Substitutions in a nanobody against a Postia placenta PPPDE protein

The target was a PPPDE domain-containing protein from the fungus Postia placenta, and the sequence used may represent one domain of it. Its binding site consisted mostly of strands and loops, with hydrophobic side chains, charged groups and exposed backbone. All structures and binding effects described here were predicted by computation, and none is an experimental result.

Target sequence: MAETEIPSMAAFDDAPDGSSEDASYELNITQSWRGRDYQGGLMPLHWAITVKTASIDGKPVGNVYNAAGNIDSFMYDAPVNVLLQDANWRGNLKICSIPQTYLPELTRLFSEVPVERYNPDWNCQNWVWGAVHALRESGHEALKGFSMRDLRSKMLELLDSWEAGDI

Starting nanobody: QVQLQESGGGLVQAGGSLRLSCAASGRDVSDLFFGWYRQAPGKERELVATINRNGITDYADSVRGRFTIARDNAKNTVYLQMNSLNPEDTAVYYCNALLVEVGTGDSDDYWGQGTQVTVSS

A model of the two together, with the target as the first chain:
């Protein structure tokens, strides 16, 4: 079966050859610039788990899973069919692939990841690390062999690449 | 702008029930995260219950099993059903809405003016 490549601006990607049950999706960690706090200090980048499900007008669209809010209000949020890359985008790191048939389960899976409030040592990046563990416990090889320290190092490398214009 | 108006507070006997309402305007409640907070005199404001955009709820341990948060999109209103009330539930209850920016996870907070709940023994 020949696959016709759809321009990124026009259509959802088709499933790979022959069967939608056999299709897989790439899970990424996406990091985003947040600017500065009220005292002028740089805020840590926001991390989210993302899945591209379509391209609309040349732009990646898909699902986001993250802890949103601030120290007293952090809450699990899983918006769907949203723009994945905008002016605040600062890179993606692939963490694993999942079967298309598992895609509907991700919202529930990540809803079980603990969210902390009133803890100055916890933020959305810790939530993402918890989500990587949830994927590992469900049988997916998310960031195989990485520690949290390895993940932070890699995300910093991606930021440096963005700042250099390489991505 | 999101505006929030609480109602449904009042005086109730221990073991009783109340339903609080939070009417929202300016945005559909389906686009917002909601929380109910409460503050008793001399105490810090505490989170009681939340509902996210996906309809997933969470509760403080002190109210779990007794309180239920729900969203009614047709009425643009969020409710807190409070059952088996006890005097420790006496507080001003505040509705809070978060408008979350997708991508950054940053939020804008909106608060109602509060509604008093008093549980007599």
């Amino acid at each position: 079966m020949a696959e016709t490549e759809i321009p990124s601006m026009a259509a959802f990607d088709d499933a790979p050859d022959g069967s939608s049950e056999d299709a897989s999706y790439e899970l990424n960690i996406t990091q985003s610039w947040r600017g500065r706090d009220y005292q002028g200090g740089l805020m840590p980048l926001h991390w989210a788990i993302t899945v591209k499900t379509a391209s609309i007008d040349g732009k990646p669209v898909g699902n986001v899973y993250n802890a949103a809010g601030n120290i007293d209000s952090f809450m699990y949020d899983a918006p769907v069919n949203v723009l994945l890359q905008d002016a605040n985008w600062r890179g993606n790191l692939k963490i694993c692939s999942i079967p298309q048939t598992y895609l509907p389960e991700l919202t529930r899976l990540f809803s079980e990841v603990p969210v902390e409030r009133y803890n100055p040592d916890w933020n959305c990046q810790n939530w993402v690390w918890g989500a990587v563990h949830a994927l590992r416990e469900s049988g997916h090889e998310a960031l195989k062999g990485f520690s949290m320290r390895d993940l932070r190092s890699k995300m910093l490398e991606l930021l440096d690449s963005w700042e250099a214009g390489d991505i | 702008q999101v505006q929030l108006q609480e109602s449904g507070g009042g005086l109730v006997q221990a073991g009783g029930s109340l339903r609080l309402s939070c009417a929202a305007s300016g945005r559909d409640v389906s686009d917002l995260f909601f929380g109910w907070y409460r503050q008793a005199p001399g105490k810090e404001r505490e989170l009681v219950a939340t509902i996210n955009r996906n309809g997933i709820t969470d509760y403080a341990d002190s109210v779990r099993g007794r309180f239920t948060i729900a969203r009614d999109n047709a009425k643009n209103t969020v409710y807190l059903q409070m059952n088996s009330l006890n005097p420790e539930d006496t507080a001003v209850y505040y509705c809070n809405a978060l408008l979350v920016e997708v991508g950054t996870g940053d939020s804008d907070d909106y608060w109602g003016q509060g509604t008093q709940v008093t549980v007599s023994s």

Residues are numbered sequentially along each chain, without an antibody numbering scheme. In the starting model, the nanobody's CDR1 and CDR2 met the target stretch from Met75 to Pro79, while CDR3 reached target Ser32, Arg34, His46 and Gly69. Each mutant was compared with the parent sequence, meaning the best design up to that point.

Tyrosine in place of Ile56, in CDR2, left predicted binding about the same. Isoleucine had rested against target Tyr76. The larger ring kept that contact, reached target Thr107, Arg108 and Ser111, and hydrogen-bonded to the Arg108 backbone. The added contacts brought no clear benefit, and Ile56 stayed.

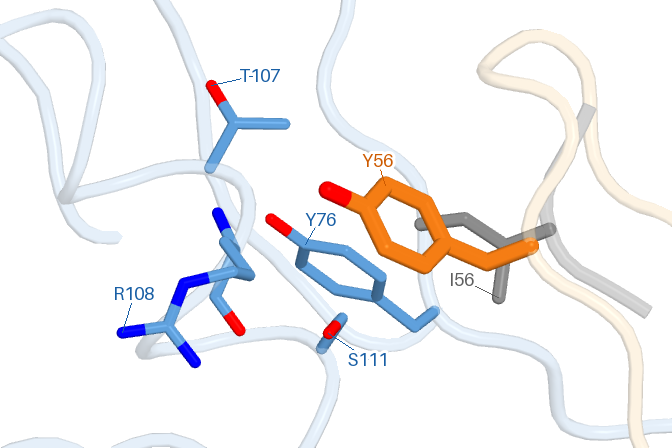
Tyrosine in place of Ile56 near target Tyr76, Arg108 and Ser111, with the old side chain gray, the new one orange and target residues blue. These views use one predicted model apiece and draw its polar contacts as dashes; some don't hold up in repeat predictions, and the text doesn't count them.

Proline in place of Ile56, together with arginine in place of Ser107 in CDR3, was predicted to destabilize the complex severely. The isoleucine had touched target Tyr76, while the serine only grazed Gly69 and Asn70. The mutant could not be placed reliably on the target. Proline may have distorted CDR2, or arginine may have been too bulky, but their effects could not be separated.

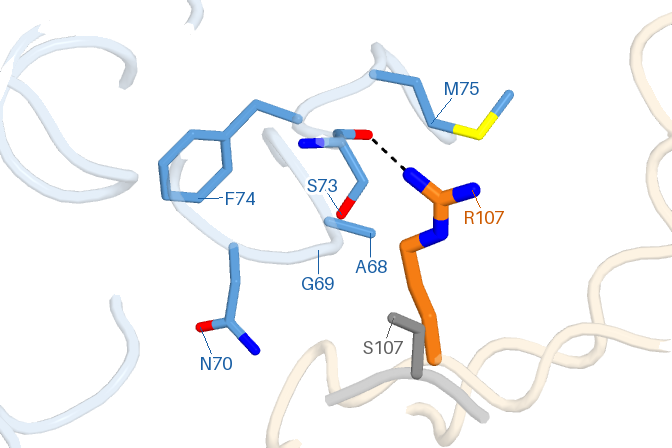
Arginine in place of Ser107, with target Gly69, Asn70 and Ser73.

With phenylalanine in place of Asn52, in CDR2, predicted binding was greatly reduced. Asparagine had lain against target Met75 and hydrogen-bonded to the backbone of Tyr76. No dependable model of the new complex emerged, but a phenyl ring cannot make that bond and may not have fitted in the space.

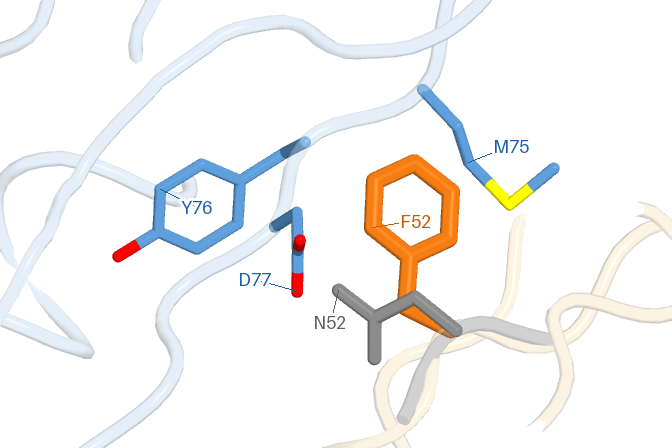
Phenylalanine in place of Asn52, overlaid on the parent pose beside target Met75, Tyr76 and Asp77.

Phenylalanine in place of Thr50, also in CDR2, was predicted to be harmless but of no real help. The ring preserved threonine's contact with target Met75 and extended to Arg117, which suggested room for a larger residue here. The parent sequence was retained.

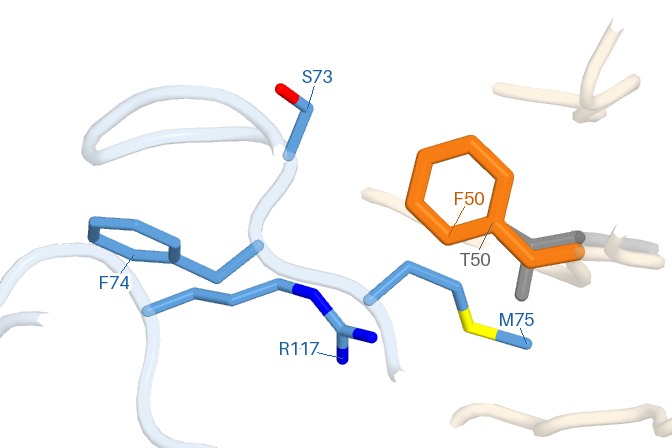
Phenylalanine in place of Thr50, with target Met75 and Arg117.

A mutant with tyrosine in place of Asn54 in CDR2 and lysine in place of Thr104 in CDR3 had far weaker predicted binding. Asn54 had hydrogen-bonded to the backbone of target Ala78, and the Thr104 backbone to target His46. The mutant's position on the target was too uncertain to show whether one or both substitutions were responsible.

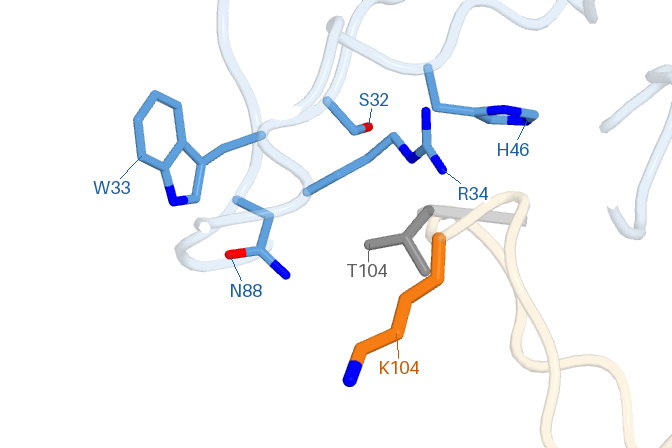
Lysine in place of Thr104, with target Arg34, His46 and Asn88.

Serine in place of Glu101 and leucine in place of Gly103, both in CDR3, were together predicted to stabilize the complex. Glutamate had only brushed target Asn88, and serine found no lasting partner. Leucine kept the backbone hydrogen bond to target Ser32 while laying its side chain against Leu84, Gln85 and Asp86. Covering a surface that glycine had left open was a plausible source of the gain, although neither substitution was tested alone. Both entered the parent sequence.

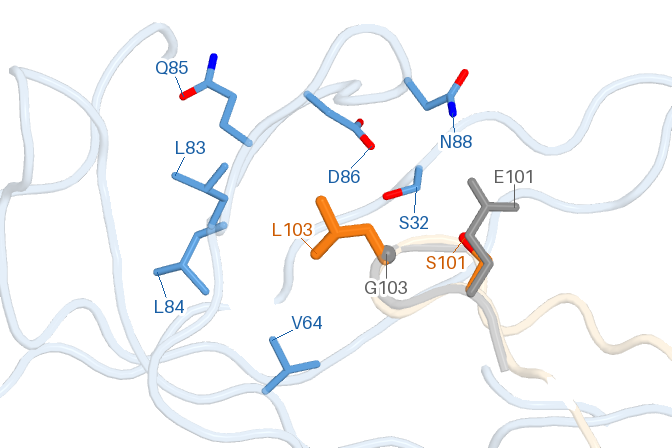
Leucine in place of Gly103 and serine in place of Glu101, with target Ser32, Leu84, Gln85, Asp86 and Asn88.

Methionine in place of Gly105, in CDR3, was predicted to be very harmful. Glycine had formed a backbone-to-backbone hydrogen bond with target Gly69, whereas methionine held no consistent contact. The nanobody shifted, gaining a hydrogen bond from framework Tyr37 to target Asp72 but losing CDR2 contacts with Met75 and Tyr76.

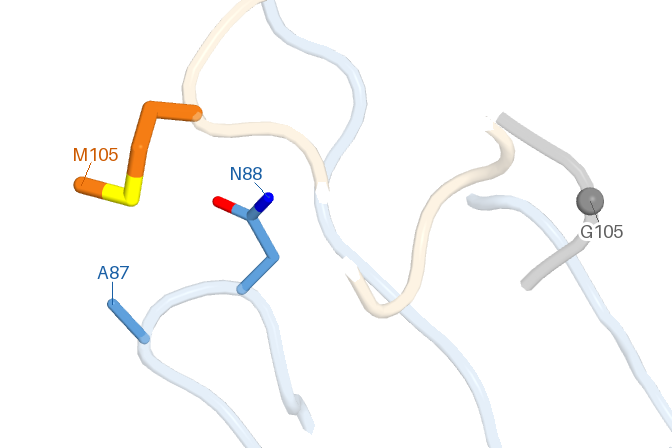
Methionine in place of Gly105, with the parent overlaid on the mutant pose near target Ala87 and Asn88.

Predicted binding also fell sharply with aspartate in place of Gly105. Aspartate touched target His46 and Ala68 and hydrogen-bonded to Gly69, but the bond no longer joined the two backbones. Nanobody Arg53, Val100 and Val102 each lost some packing, and contacts gained elsewhere apparently did not compensate.

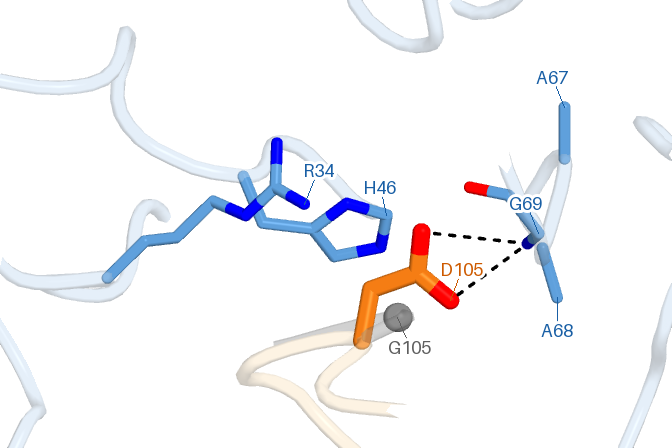
Aspartate in place of Gly105, with target His46, Ala68 and Gly69.

Glutamate in place of Thr104 was predicted to destabilize the complex. Threonine had sat against target Asn88 with its backbone bonded to His46. Glutamate lost that bond and only skimmed Ser32, Asp86 and Asn88 as the nanobody moved. Repulsion from target Asp86 may have contributed.

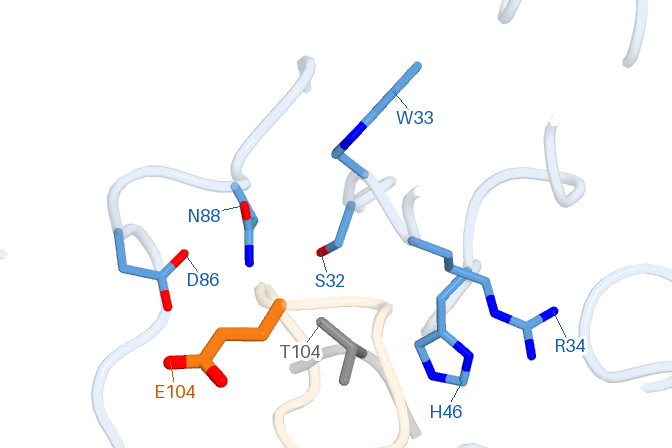
Glutamate in place of Thr104, with target His46, Asp86 and Asn88.

Combining serine in place of Asn54 with glutamine in place of Asp106, in CDR3, reduced predicted binding. The shorter serine gave up asparagine's hold on target Ala78. Glutamine still touched target Arg34 and bonded to its backbone, but being neutral, it could not keep aspartate's salt bridge. Either loss could have accounted for the result.

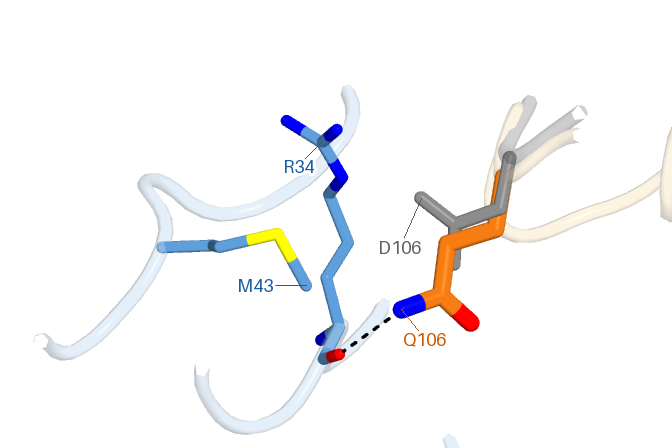
Glutamine in place of Asp106, with target Arg34 and Met43.

Histidine in place of Thr104 was predicted to be strongly destabilizing. It kept contact with target Asn88 and hydrogen-bonded to Asp86, but the backbone bond to His46 disappeared, as it had with glutamate. The compact threonine probably let the loop lie where that bond could form.

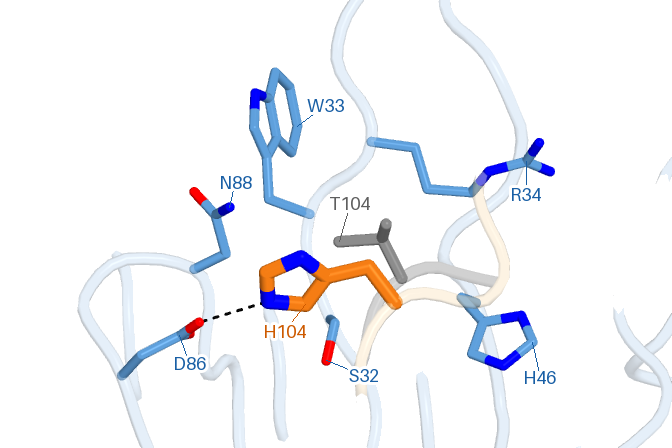
Histidine in place of Thr104, with target His46, Asp86 and Asn88.

Aspartate in place of Gly105, now paired with threonine in place of Asp109 in CDR3, greatly reduced predicted binding. Asp109 had been close to the like charge of target Asp72, so a neutral residue might have eased repulsion. No trustworthy pose was obtained, however. Since aspartate at 105 had already fared badly alone, the effect of the threonine remained unknown.

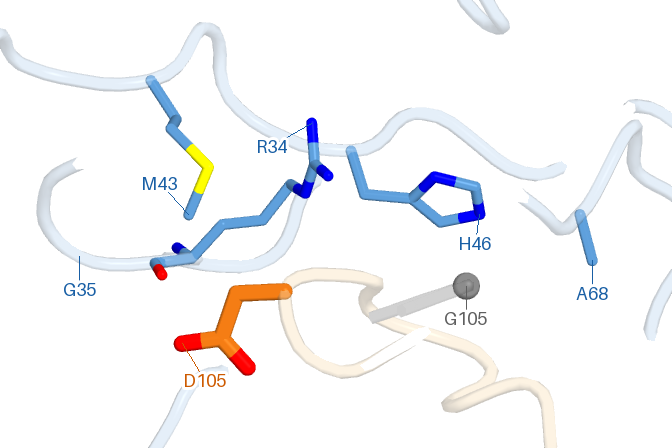
Aspartate in place of Gly105, overlaid on the parent pose near target Arg34, His46 and Ala68.

Valine in place of Ser107 improved predicted binding. Serine had made only glancing contact with target Gly69, Asn70 and Ser73, whereas valine settled against Gly69. A small branched hydrophobic group may suit the open surface over a glycine. Elsewhere, nanobody Asn54 gained contact with target Thr107, and nanobody Phe33 lost contact with Asp77. Val107 was carried forward.

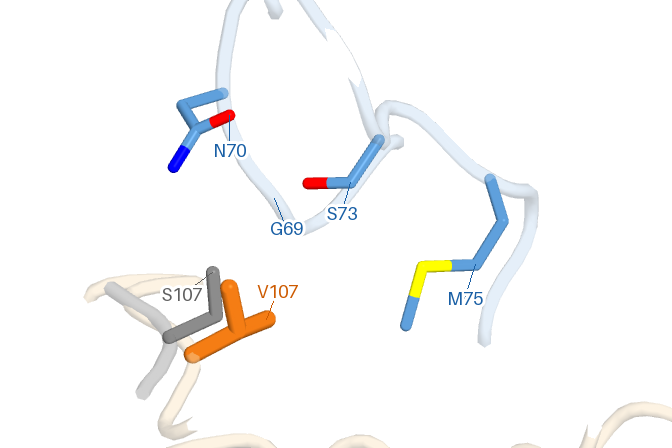
Valine in place of Ser107, with target Gly69, Asn70 and Ser73.

Alanine in place of Phe33, in CDR1, was predicted to be helpful. The methyl group still touched target Met75, as the ring had, and in CDR3, Val100 now reached target Asp77 and Val102 reached target Val64. Removing bulk may have allowed that loop to seat more closely. Ala33 joined the parent sequence.

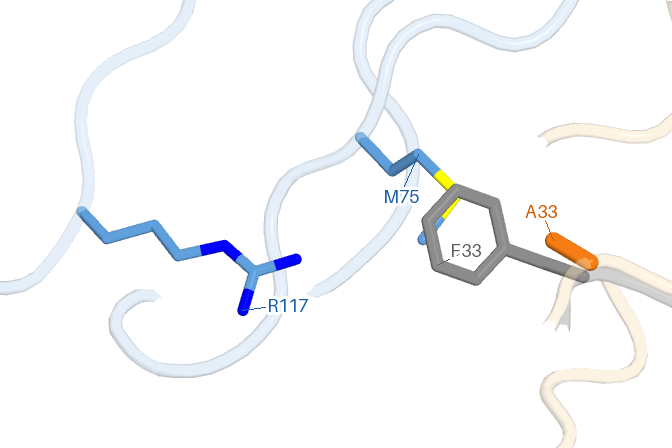
Alanine in place of Phe33, with target Met75 and Arg117.

Leucine in place of Gly105 was predicted to destabilize the complex greatly. Leucine leaned on target Arg34, but the bond to Gly69 was gone, as was the neighboring bond from Thr104 to target His46. New framework contacts, including a salt bridge from Arg45 to target Asp72, did not appear to offset these losses.

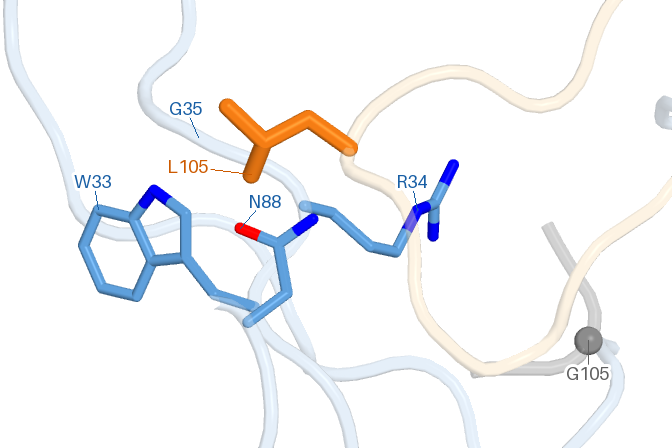
Leucine in place of Gly105, with the parent overlaid on the mutant pose near target Arg34 and Asn88.

Threonine in place of Arg53 in CDR2, with serine in place of Gly105, was predicted to be highly harmful. Arginine had formed a salt bridge with target Asp77 and touched Pro79. Threonine hydrogen-bonded to Asp77 but offered no opposite charge, and serine lost the bond to target Gly69. Given the other results at position 105, the decline could not be assigned to the loss of arginine.

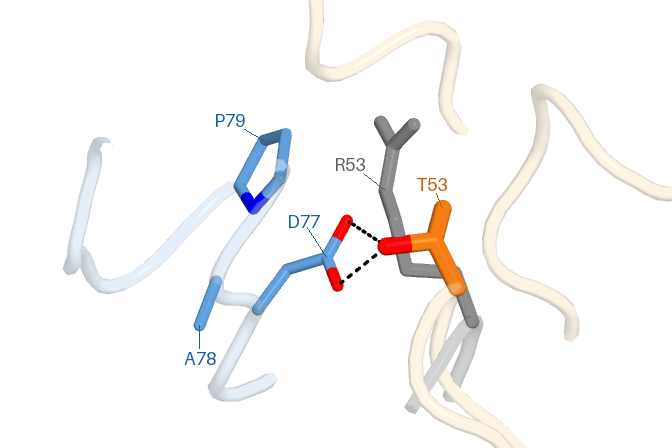
Threonine in place of Arg53, with target Asp77, Ala78 and Pro79.

With threonine in place of Gly105, predicted binding was far below that of the parent sequence. The nanobody changed position, the threonine met target Asn88 instead of Gly69, and Leu103 lost its backbone bond to target Ser32. Side chains of very different chemistry had all fared badly here, suggesting that pairing with Gly69 depended on glycine's small size or its unusual range of backbone angles.

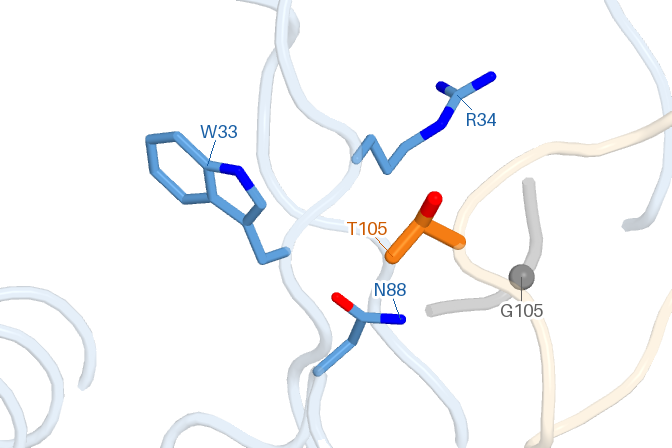
Threonine in place of Gly105, with the parent overlaid on the mutant pose near target Trp33, Arg34 and Asn88.

The best design carried alanine in place of Phe33, serine in place of Glu101, leucine in place of Gly103 and valine in place of Ser107. Its predicted binding was greatly improved over the start, and its interface was modelled with confidence.

Final nanobody: QVQLQESGGGLVQAGGSLRLSCAASGRDVSDLAFGWYRQAPGKERELVATINRNGITDYADSVRGRFTIARDNAKNTVYLQMNSLNPEDTAVYYCNALLVSVLTGDVDDYWGQGTQVTVSS

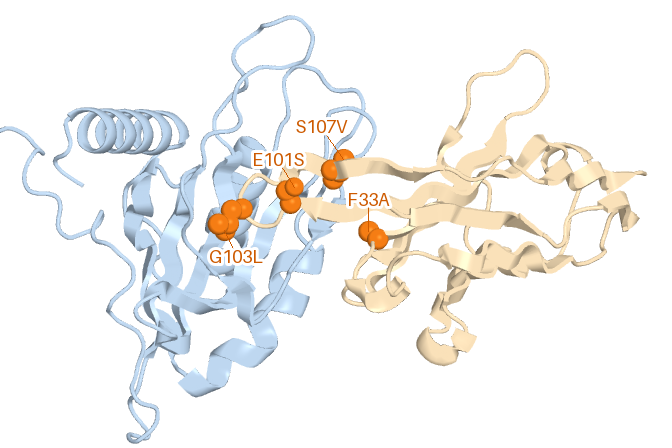
The final complex, with the target pale blue, the nanobody pale orange and the side chains that differ from the start as orange spheres.

Overall, the predictions favored a CDR3 whose backbone bonded directly to the target, with Leu103 meeting Ser32, Thr104 meeting His46 and Gly105 meeting Gly69. Alongside these, the best design had the acidic Asp106 facing target Arg34 and aliphatic side chains at 100, 102, 103 and 107. CDR2 carried the other part of the interface, with Asn52 and Asn54 bonding to target backbone and the basic Arg53 facing target Asp77. The evidence for nanobody positions 53, 54 and 106 was less direct, since they were changed only in double mutants.

The predictions also favored a small residue at nanobody position 33, and they tolerated aromatic rings at 50 and 56 without rewarding them. They argued against a bulky ring at 52, larger residues at 104 and, most consistently, any replacement of Gly105. On this target, added packing was predicted to help only when the existing backbone hydrogen bonds survived.